Redesigning a nanobody against CyaY

A glutamate in a loop near the C terminus of CyaY, the iron-sulfur cluster assembly protein, sits ringed by tyrosine, serine and backbone groups of our starting nanobody. All structures and binding effects here, however plausible, are computed rather than measured.

Target: MMTESEFIRASEALFEHIEDQIDENGWDFDCRFAGNVLTIEAGDGTQIIVNRHTPNQELWIAAKSGGYHFAEQNGKWLATRDSRDFYDVLNEALSAASGEAVEIAEL

Starting binder: QLQLVESGGGLVQAGGSLRLSCTASGSTYGMGWFRQGPGKEREFVAYISGSNGNPYYADSVKGRFTISRDNAKNTLYLQMNSLKSEDTAVYYCAARYGAAPKANVWGKGTRVTVSS

Structure prediction before any mutation:
């Protein structure tokens, strides 16, 4: 179990990593990080929202397909409902939004 | 230069099945399928992650399509079952170089027509 400070640092590193991966690969998304929310916007205006929820130590994804909550387990972020990997859900959402093969590499 | 060649497209009746293949000329990282229907923009269909090998799918095809790959043959497959007229499209294979490629590589596409 992480401390609050560890969670904040891990989530900030992850959000920065997502932005860096999008920039390095030239995918057509605009990223904006404000407070606890990373907003990823596709060229057609479709948004994928990645939110950190510090009290529960969760990451949340809101996409057209639905909302997903992820808890850290042994160095991985796994969906609380069905244990799907965070990167699989994120890449599915980004690929669906852009029509490009999007694959954010795991940290 | 990495090249991708799709095959397996054709005419099929609604409710039928087709299997698409995509052979890569060399090693790839992640690979996937996209499609473009008449008068529509290209859309995501399915992908196999290069990092963990897990597949992921567009909502419109979940439960009907299965993506798989044979690394020994450098070949990606898309098994399409319970086909609908809305699945009519040119299907494109896409692949990525390495974990952090600068661009995707695309095949020329294979046409799938689903008749009612």
């Amino acid at each position: 179990m992480m401390t609050e400070s560890e969670f904040i640092r891990a989530s900030e590193a992850l959000f920065e990593h997502i932005e860096d991966q999008i920039d390095e690969n030239g995918w057509d998304f605009d990223c904006r990080f404000a407070g606890n929310v990373l907003t990823i916007e596709a060229g057609d205006g479709t948004q994928i929202i990645v939110n950190r929820h510090t009290p529960n130590q969760e990451l949340w994804i809101a996409a057209k397909s639905g909302g997903y909550h992820f808890a850290e387990q042994n160095g991985k972020w796994l969906a609380t409902r069905d244990s799907r990997d965070f990167y699989d859900v994120l890449n599915e959402a980004l690929s669906a939004a852009s029509g490009e093969a999007v694959e954010i590499a795991e940290l | 230069q990495l090249q991708l060649v799709e095959s397996g497209g054709g005419l099929v009746q609604a409710g039928g099945s087709l299997r698409l293949s995509c052979t890569a000329s060399g090693s790839t990282y992640g690979m996937g399928w996209f499609r473009q229907g008449p008068g529509k923009e290209r859309e995501f269909v399915a992908y196999i992650s290069g990092s963990n090998g897990n597949p992921y799918y567009a909502d419109s095809v979940k439960g009907r399509f299965t993506i798989s790959r044979d690394n020994a043959k450098n070949t990606l497959y898309l098994q399409m079952n319970s086909l609908k007229s809305e699945d009519t499209a040119v299907y494109y294979c896409a692949a990525r170089y390495g974990a952090a490629p600068k661009a995707n590589v695309w095949g020329k596409g294979t046409r799938v027509t689903v008749s009612s």

Numbering is sequential along each chain, with no antibody scheme. The glutamate is target Glu103, met by binder Tyr29, Tyr47, Ser49, Gly50 and Ser51. Binder Asn52, Asn54 and Tyr56 face the target helix bearing Asp88, Asn91 and Glu92.

We begin with K102Y, in the binder's CDR3 loop, where the lysine grazes target Glu24 and Asn25. Our model suggests that the replacement enhances recognition, and it becomes the incumbent, the design we build on. Tyrosine only grazes Asn25 too, so the contacts do not explain the gain.

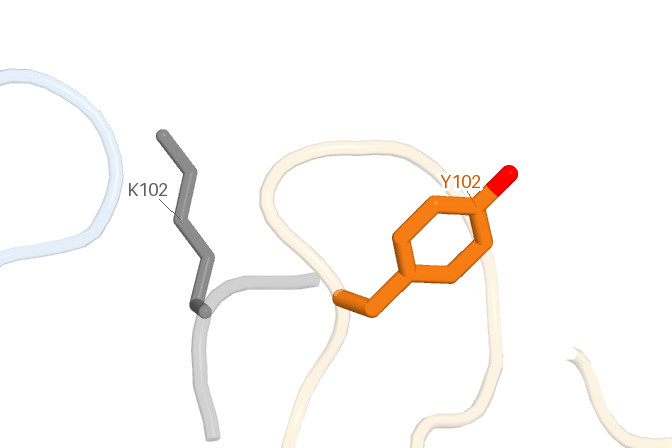
K102Y, old side chain gray and new orange, with no target residue (blue in these close-ups) near enough to draw. Each close-up shows one of several predicted models, with close polar atoms joined by dashes; a bond that most other predictions lack is treated as absent in the text.

Y47M changes a binder tyrosine that rests against target Ala101 and Glu103 and hydrogen-bonds to the latter. Relative to the incumbent, it greatly weakens the predicted association. Methionine keeps only Ala101, and binder Tyr29 also loses Glu103, although Ser51 gains a bond to it. The ring and its hydroxyl probably help organize the glutamate's surroundings.

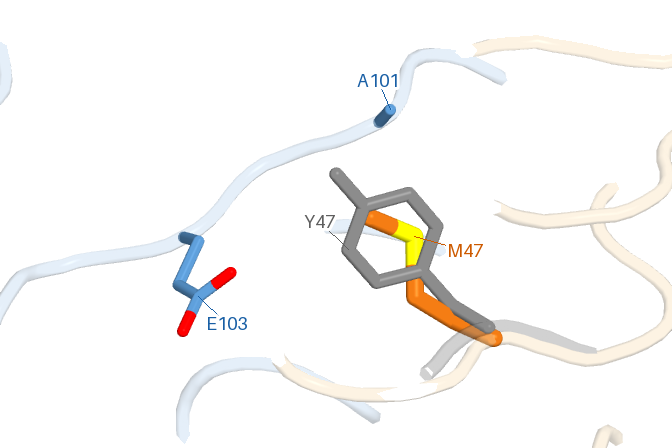
Y47M with target Ala101 and Glu103.

In A100G+N104R, the binder's alanine has no steady contact and its asparagine brushes target Glu100 and Ala101. The pair appears to impair modelled binding severely. No reliable pose emerges; glycine may loosen CDR3, but we cannot separate the replacements.

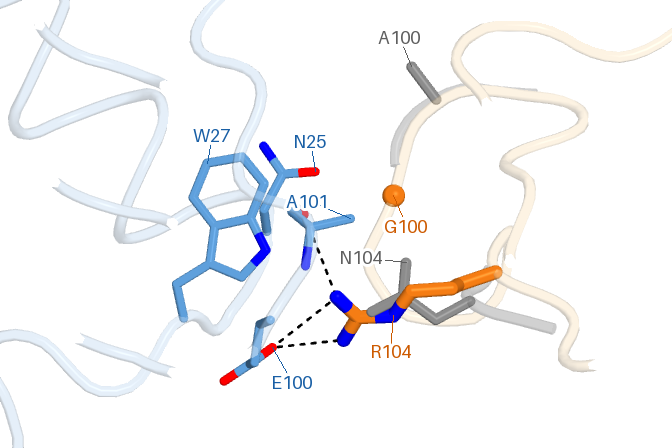
A100G+N104R with target Asn25, Trp27, Glu100 and Ala101.

Y102Q replaces the tyrosine that skims target Asn25. The calculation suggests poorer binding. Glutamine skims the same residue, and binder Asn104 even gains contact with target Ala101, leaving the loss unexplained.

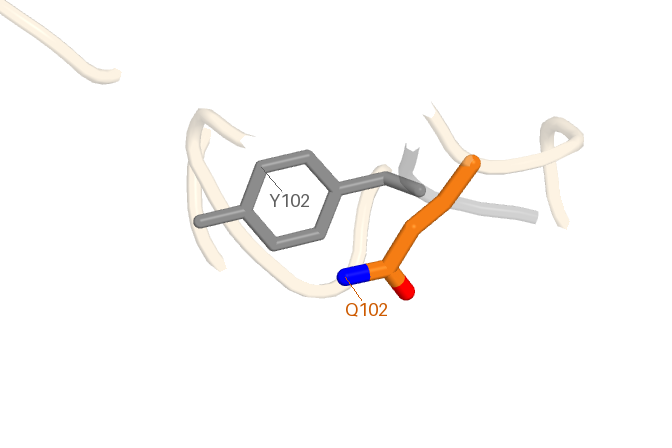
Y102Q, with no target residue in drawing range.

P55T+Y102R alters that tyrosine beside target Asn25 along with a binder proline that has no steady partner. With both present, predicted binding is much diminished. Neither new residue engages appreciably, binder Pro101 leaves Asn25, and binder Tyr56 trades its bond to the target Val102 backbone for contacts with Asp88 and Asn91. Losing the proline may shift its neighbour Tyr56.

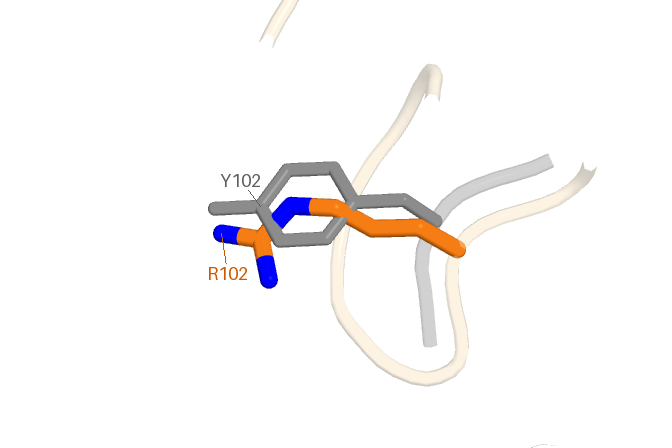
Y102R, with no target residue close enough to show.

Y102T puts a small, branched side chain in place of the tyrosine grazing target Asn25. The expected effect on affinity is detrimental. The light touch persists, but binder Pro101 slips off Asn25 and binder Tyr47 loses its bond to target Glu103, so the effect may be indirect.

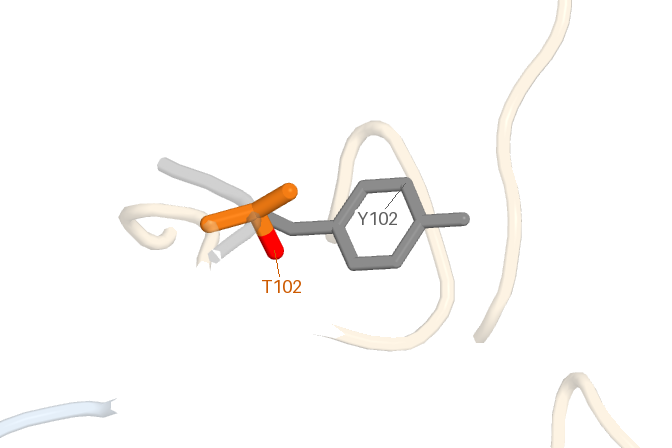
Y102T, shown without target neighbours.

S51I+N52G lies in CDR2, where the serine's backbone hydrogen-bonds to target Glu103 and the asparagine bonds to target Asp88. Our model suggests that this badly hinders recognition. The binder cannot be placed with confidence. Losing a donor to Asp88, crowding the turn or making it too flexible could each be responsible.

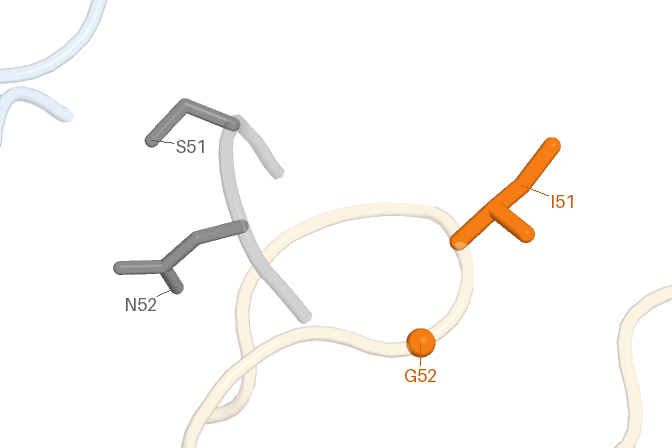
S51I+N52G, with no target residue near enough to draw.

G50K+R96F changes a glycine whose backbone bonds to target Glu103, and an arginine that forms a salt bridge with Glu103 and bonds to target Asn25. Against the incumbent, the predicted association is far weaker. The pose is uncertain; perhaps the added bulk fits poorly around the glutamate.

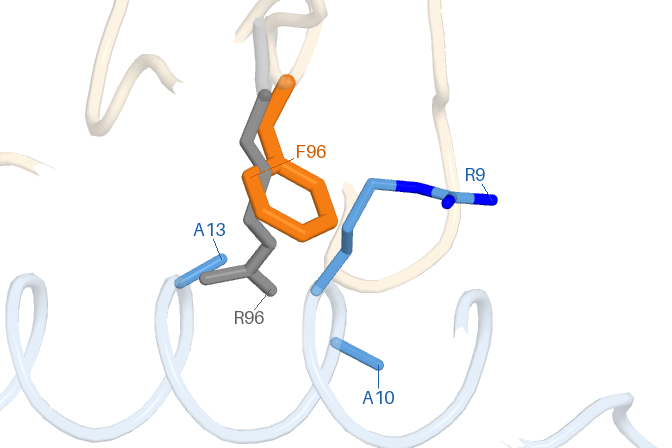
R96F, old binder superposed on the new pose, with target Arg9, Ala10 and Ala13.

R96L+N104R replaces that same arginine, partner to target Asn25 and Glu103, and the asparagine brushing target Glu100 and Ala101. The pair appears to improve modelled binding and becomes the incumbent. Leu96 lies against target Ala101 and Glu103, while Arg104 leans on target Trp27 and pairs with Glu100. The backbone of binder Tyr102 now bonds to Asn25. Nonpolar packing may repay the lost salt bridge, though this step alone cannot assign credit.

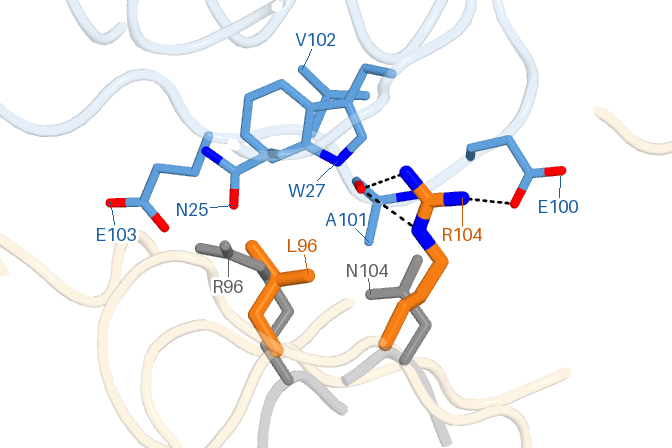
R96L+N104R with target Asn25, Trp27 and Glu100 through Glu103.

Y29K+G50Y alters two partners of target Glu103, the tyrosine resting on it and the glycine bonding through its backbone. The calculation points to poorer binding. Tyr50 preserves the backbone bond, but Lys29 finds no steady partner, so losing the ring at 29 is a plausible cause.

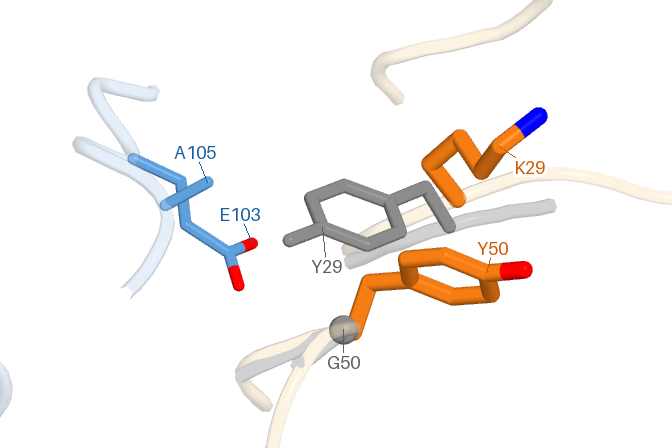
Y29K+G50Y with target Glu103 and Ala105.

Y56R replaces the ring lying across target Asp88, Asn91 and Glu92. In its presence, predicted binding falls sharply. No dependable pose remains. Although this helix is acidic, it seems to prefer a flat aromatic surface here to a flexible positive charge.

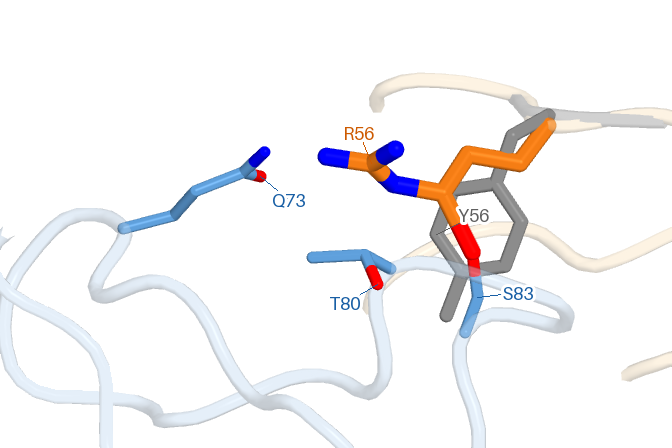
Y56R, old binder superposed on the new pose, with target Gln73, Thr80 and Ser83.

L96R+Y102R changes the leucine against target Ala101 and Glu103, and the tyrosine whose backbone bonds to target Asn25. The expected effect on affinity is strongly detrimental. The binder adopts a different pose, with Arg96 pairing with target Asp23 and Arg102 with target Glu16. So much positive charge may draw CDR3 toward another acidic patch.

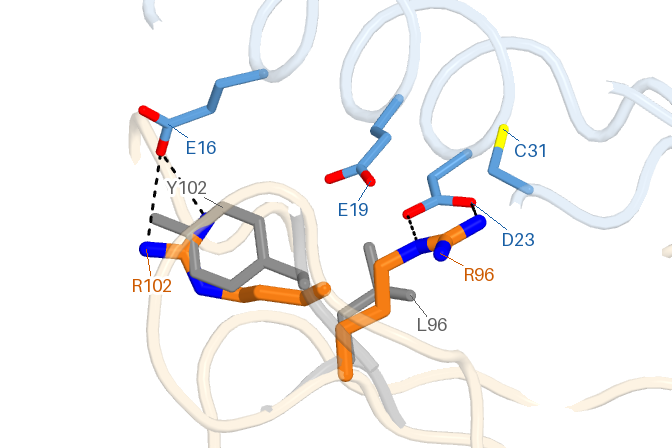
L96R+Y102R, old binder superposed on the new pose, with target Glu16, Glu19, Asp23 and Cys31.

R104N reverts the arginine that meets target Trp27 and Glu100. Our model suggests that recognition is essentially unaffected, and the incumbent keeps Arg104. Asparagine bonds to the target Ala101 backbone, while binder Leu96 picks up Trp27. This implies that R96L supplied most of the earlier pair's gain.

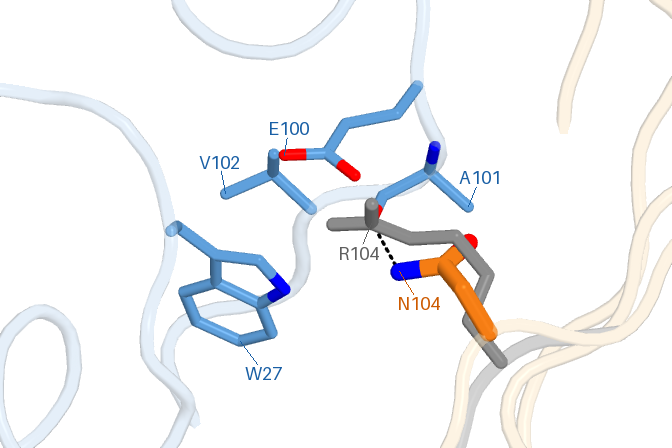
R104N with target Trp27, Glu100, Ala101 and Val102.

S51K replaces a serine that now holds target Glu103 through both backbone and hydroxyl. Relative to the incumbent, the computed association is much weaker. There is no trustworthy pose, as with the pair containing S51I, which suggests that this turn needs a small residue at 51.

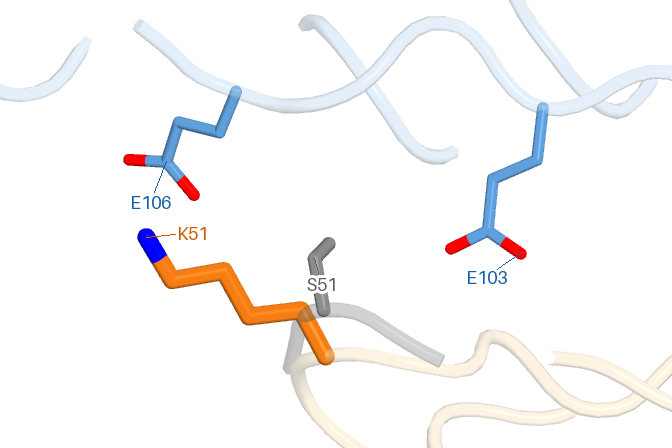
S51K with target Glu103 and Glu106.

Y29R+G50E returns to the binder ring and backbone that flank target Glu103. The step appears to impair modelled binding. Arg29 has no steady contact, Glu50 only brushes Glu103, and binder Ser49 and Ser51 lose their bonds to it. Repulsion between the carboxylates probably contributes, as may the missing ring.

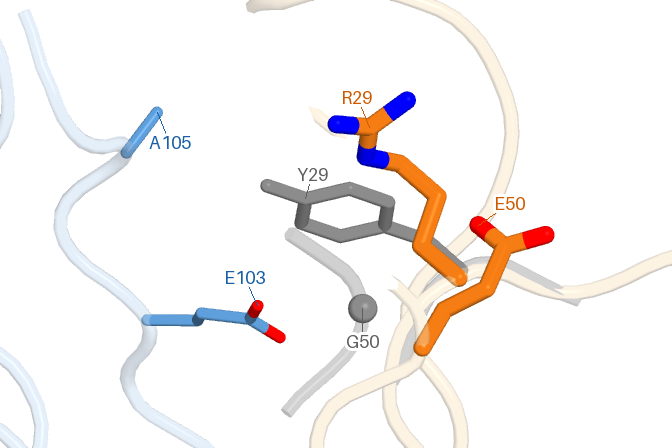
Y29R+G50E with target Glu103 and Ala105.

Y102S shrinks the residue whose backbone bonds to target Asn25. The calculation suggests about the same binding, so tyrosine stays. Serine makes the same bond, and the ring seems dispensable in this background.

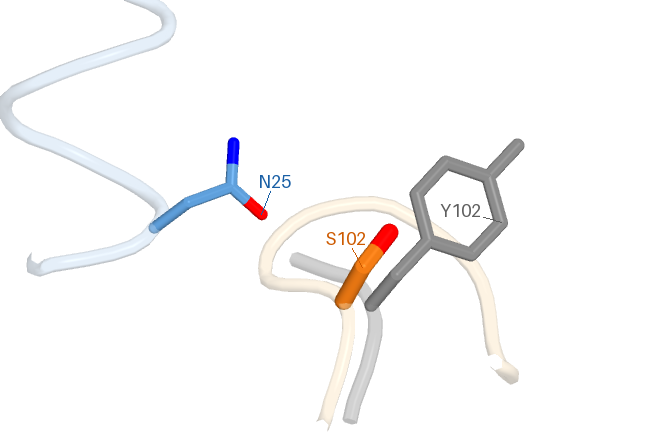
Y102S with target Asn25.

P101N+Y102T changes both the proline resting on target Asn25 and the tyrosine bonded to it by backbone. With this pair, predicted binding appears slightly diminished. Thr102 touches and hydrogen-bonds to Asn25, but Asn101 has no steady contact. The proline's packing or stiffness may be worth a little.

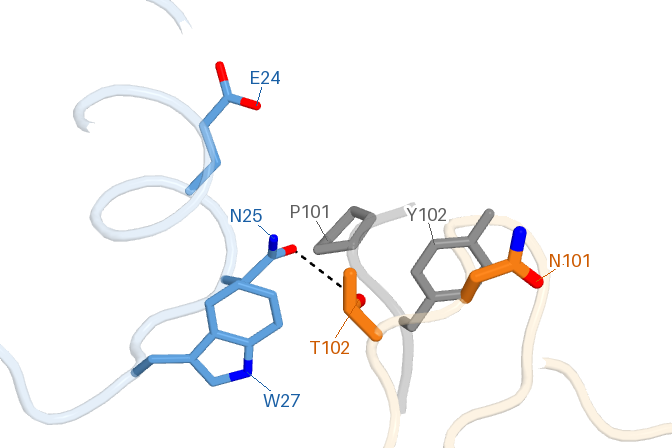
P101N+Y102T with target Glu24, Asn25 and Trp27.

Y102R now comes alone, at the position whose backbone holds target Asn25. The expected effect on affinity is beneficial, and it becomes the incumbent. The backbone bond persists, binder Leu96 gains target Val102, and binder Arg104 gains target Ala101. Arg102 forms no salt bridge, so subtle reseating of the loop is one possible reason. The earlier losses with Y102R probably reflect its companions or the background.

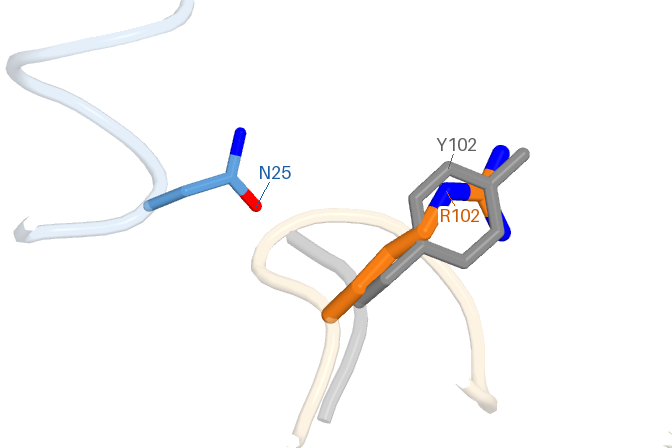
Y102R with target Asn25.

Y56R+P101Q replaces the ring on target Asp88, Asn91 and Glu92, and a proline now just grazing target Glu24 and Asn25. Our model suggests that the pair greatly hinders recognition. Again no reliable pose is found, and Y56R, which did the same alone, is the likelier cause.

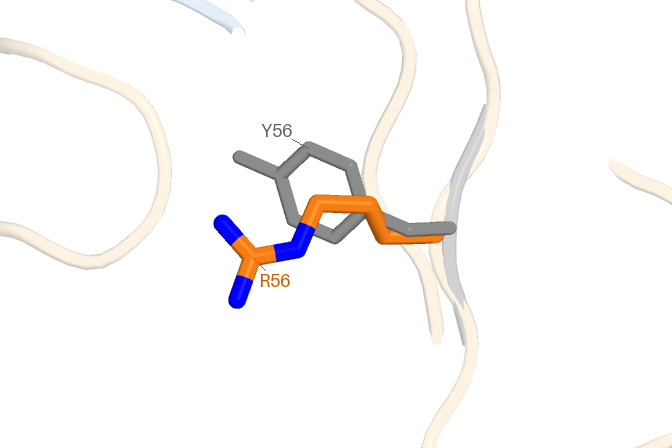
Y56R, with no target residue in drawing range.

The best design overall carries R96L+K102R+N104R. It is predicted to bind far better than the start, with a confidently modelled interface.

Final binder: QLQLVESGGGLVQAGGSLRLSCTASGSTYGMGWFRQGPGKEREFVAYISGSNGNPYYADSVKGRFTISRDNAKNTLYLQMNSLKSEDTAVYYCAALYGAAPRARVWGKGTRVTVSS

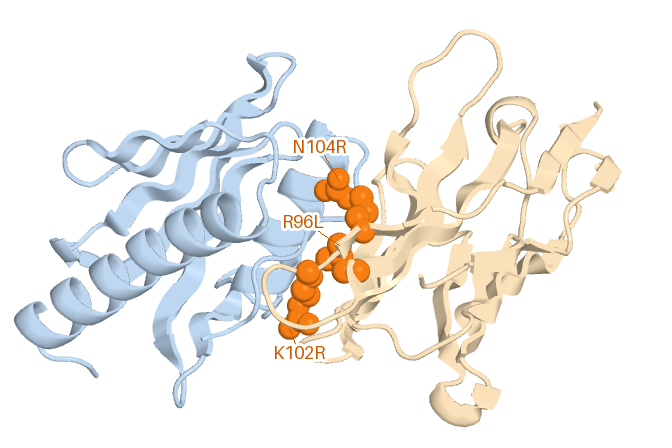
The final complex, target pale blue and binder pale orange, with side chains that differ from the start as orange spheres.

The predictions favor a binder that surrounds target Glu103 with neutral groups: tyrosines at 29 and 47, and a compact Ser49, Gly50, Ser51 turn for hydrogen bonding. Along the target helix they favor aromatic Tyr56, with binder Asn52 and Asn54 bonding to target Asp88. Binder Phe34 covers target Gly99 through Ala101, and binder Phe44 covers target Ser95 and Ala96, though neither was varied.

In CDR3, the preference is for leucine at 96, against target Ala101 through Glu103. Position 102 reaches target Asn25 through its backbone, with arginine doing best once Leu96 is present, and 104 accepts arginine or asparagine. What the predictions discourage is treating this acidic surface as an invitation to add positive charge anywhere. Long basic side chains fare badly at binder 51 and 56, and every pair introducing one at 29, 50 or 96 also loses ground. An acid beside target Glu103 is probably best avoided too.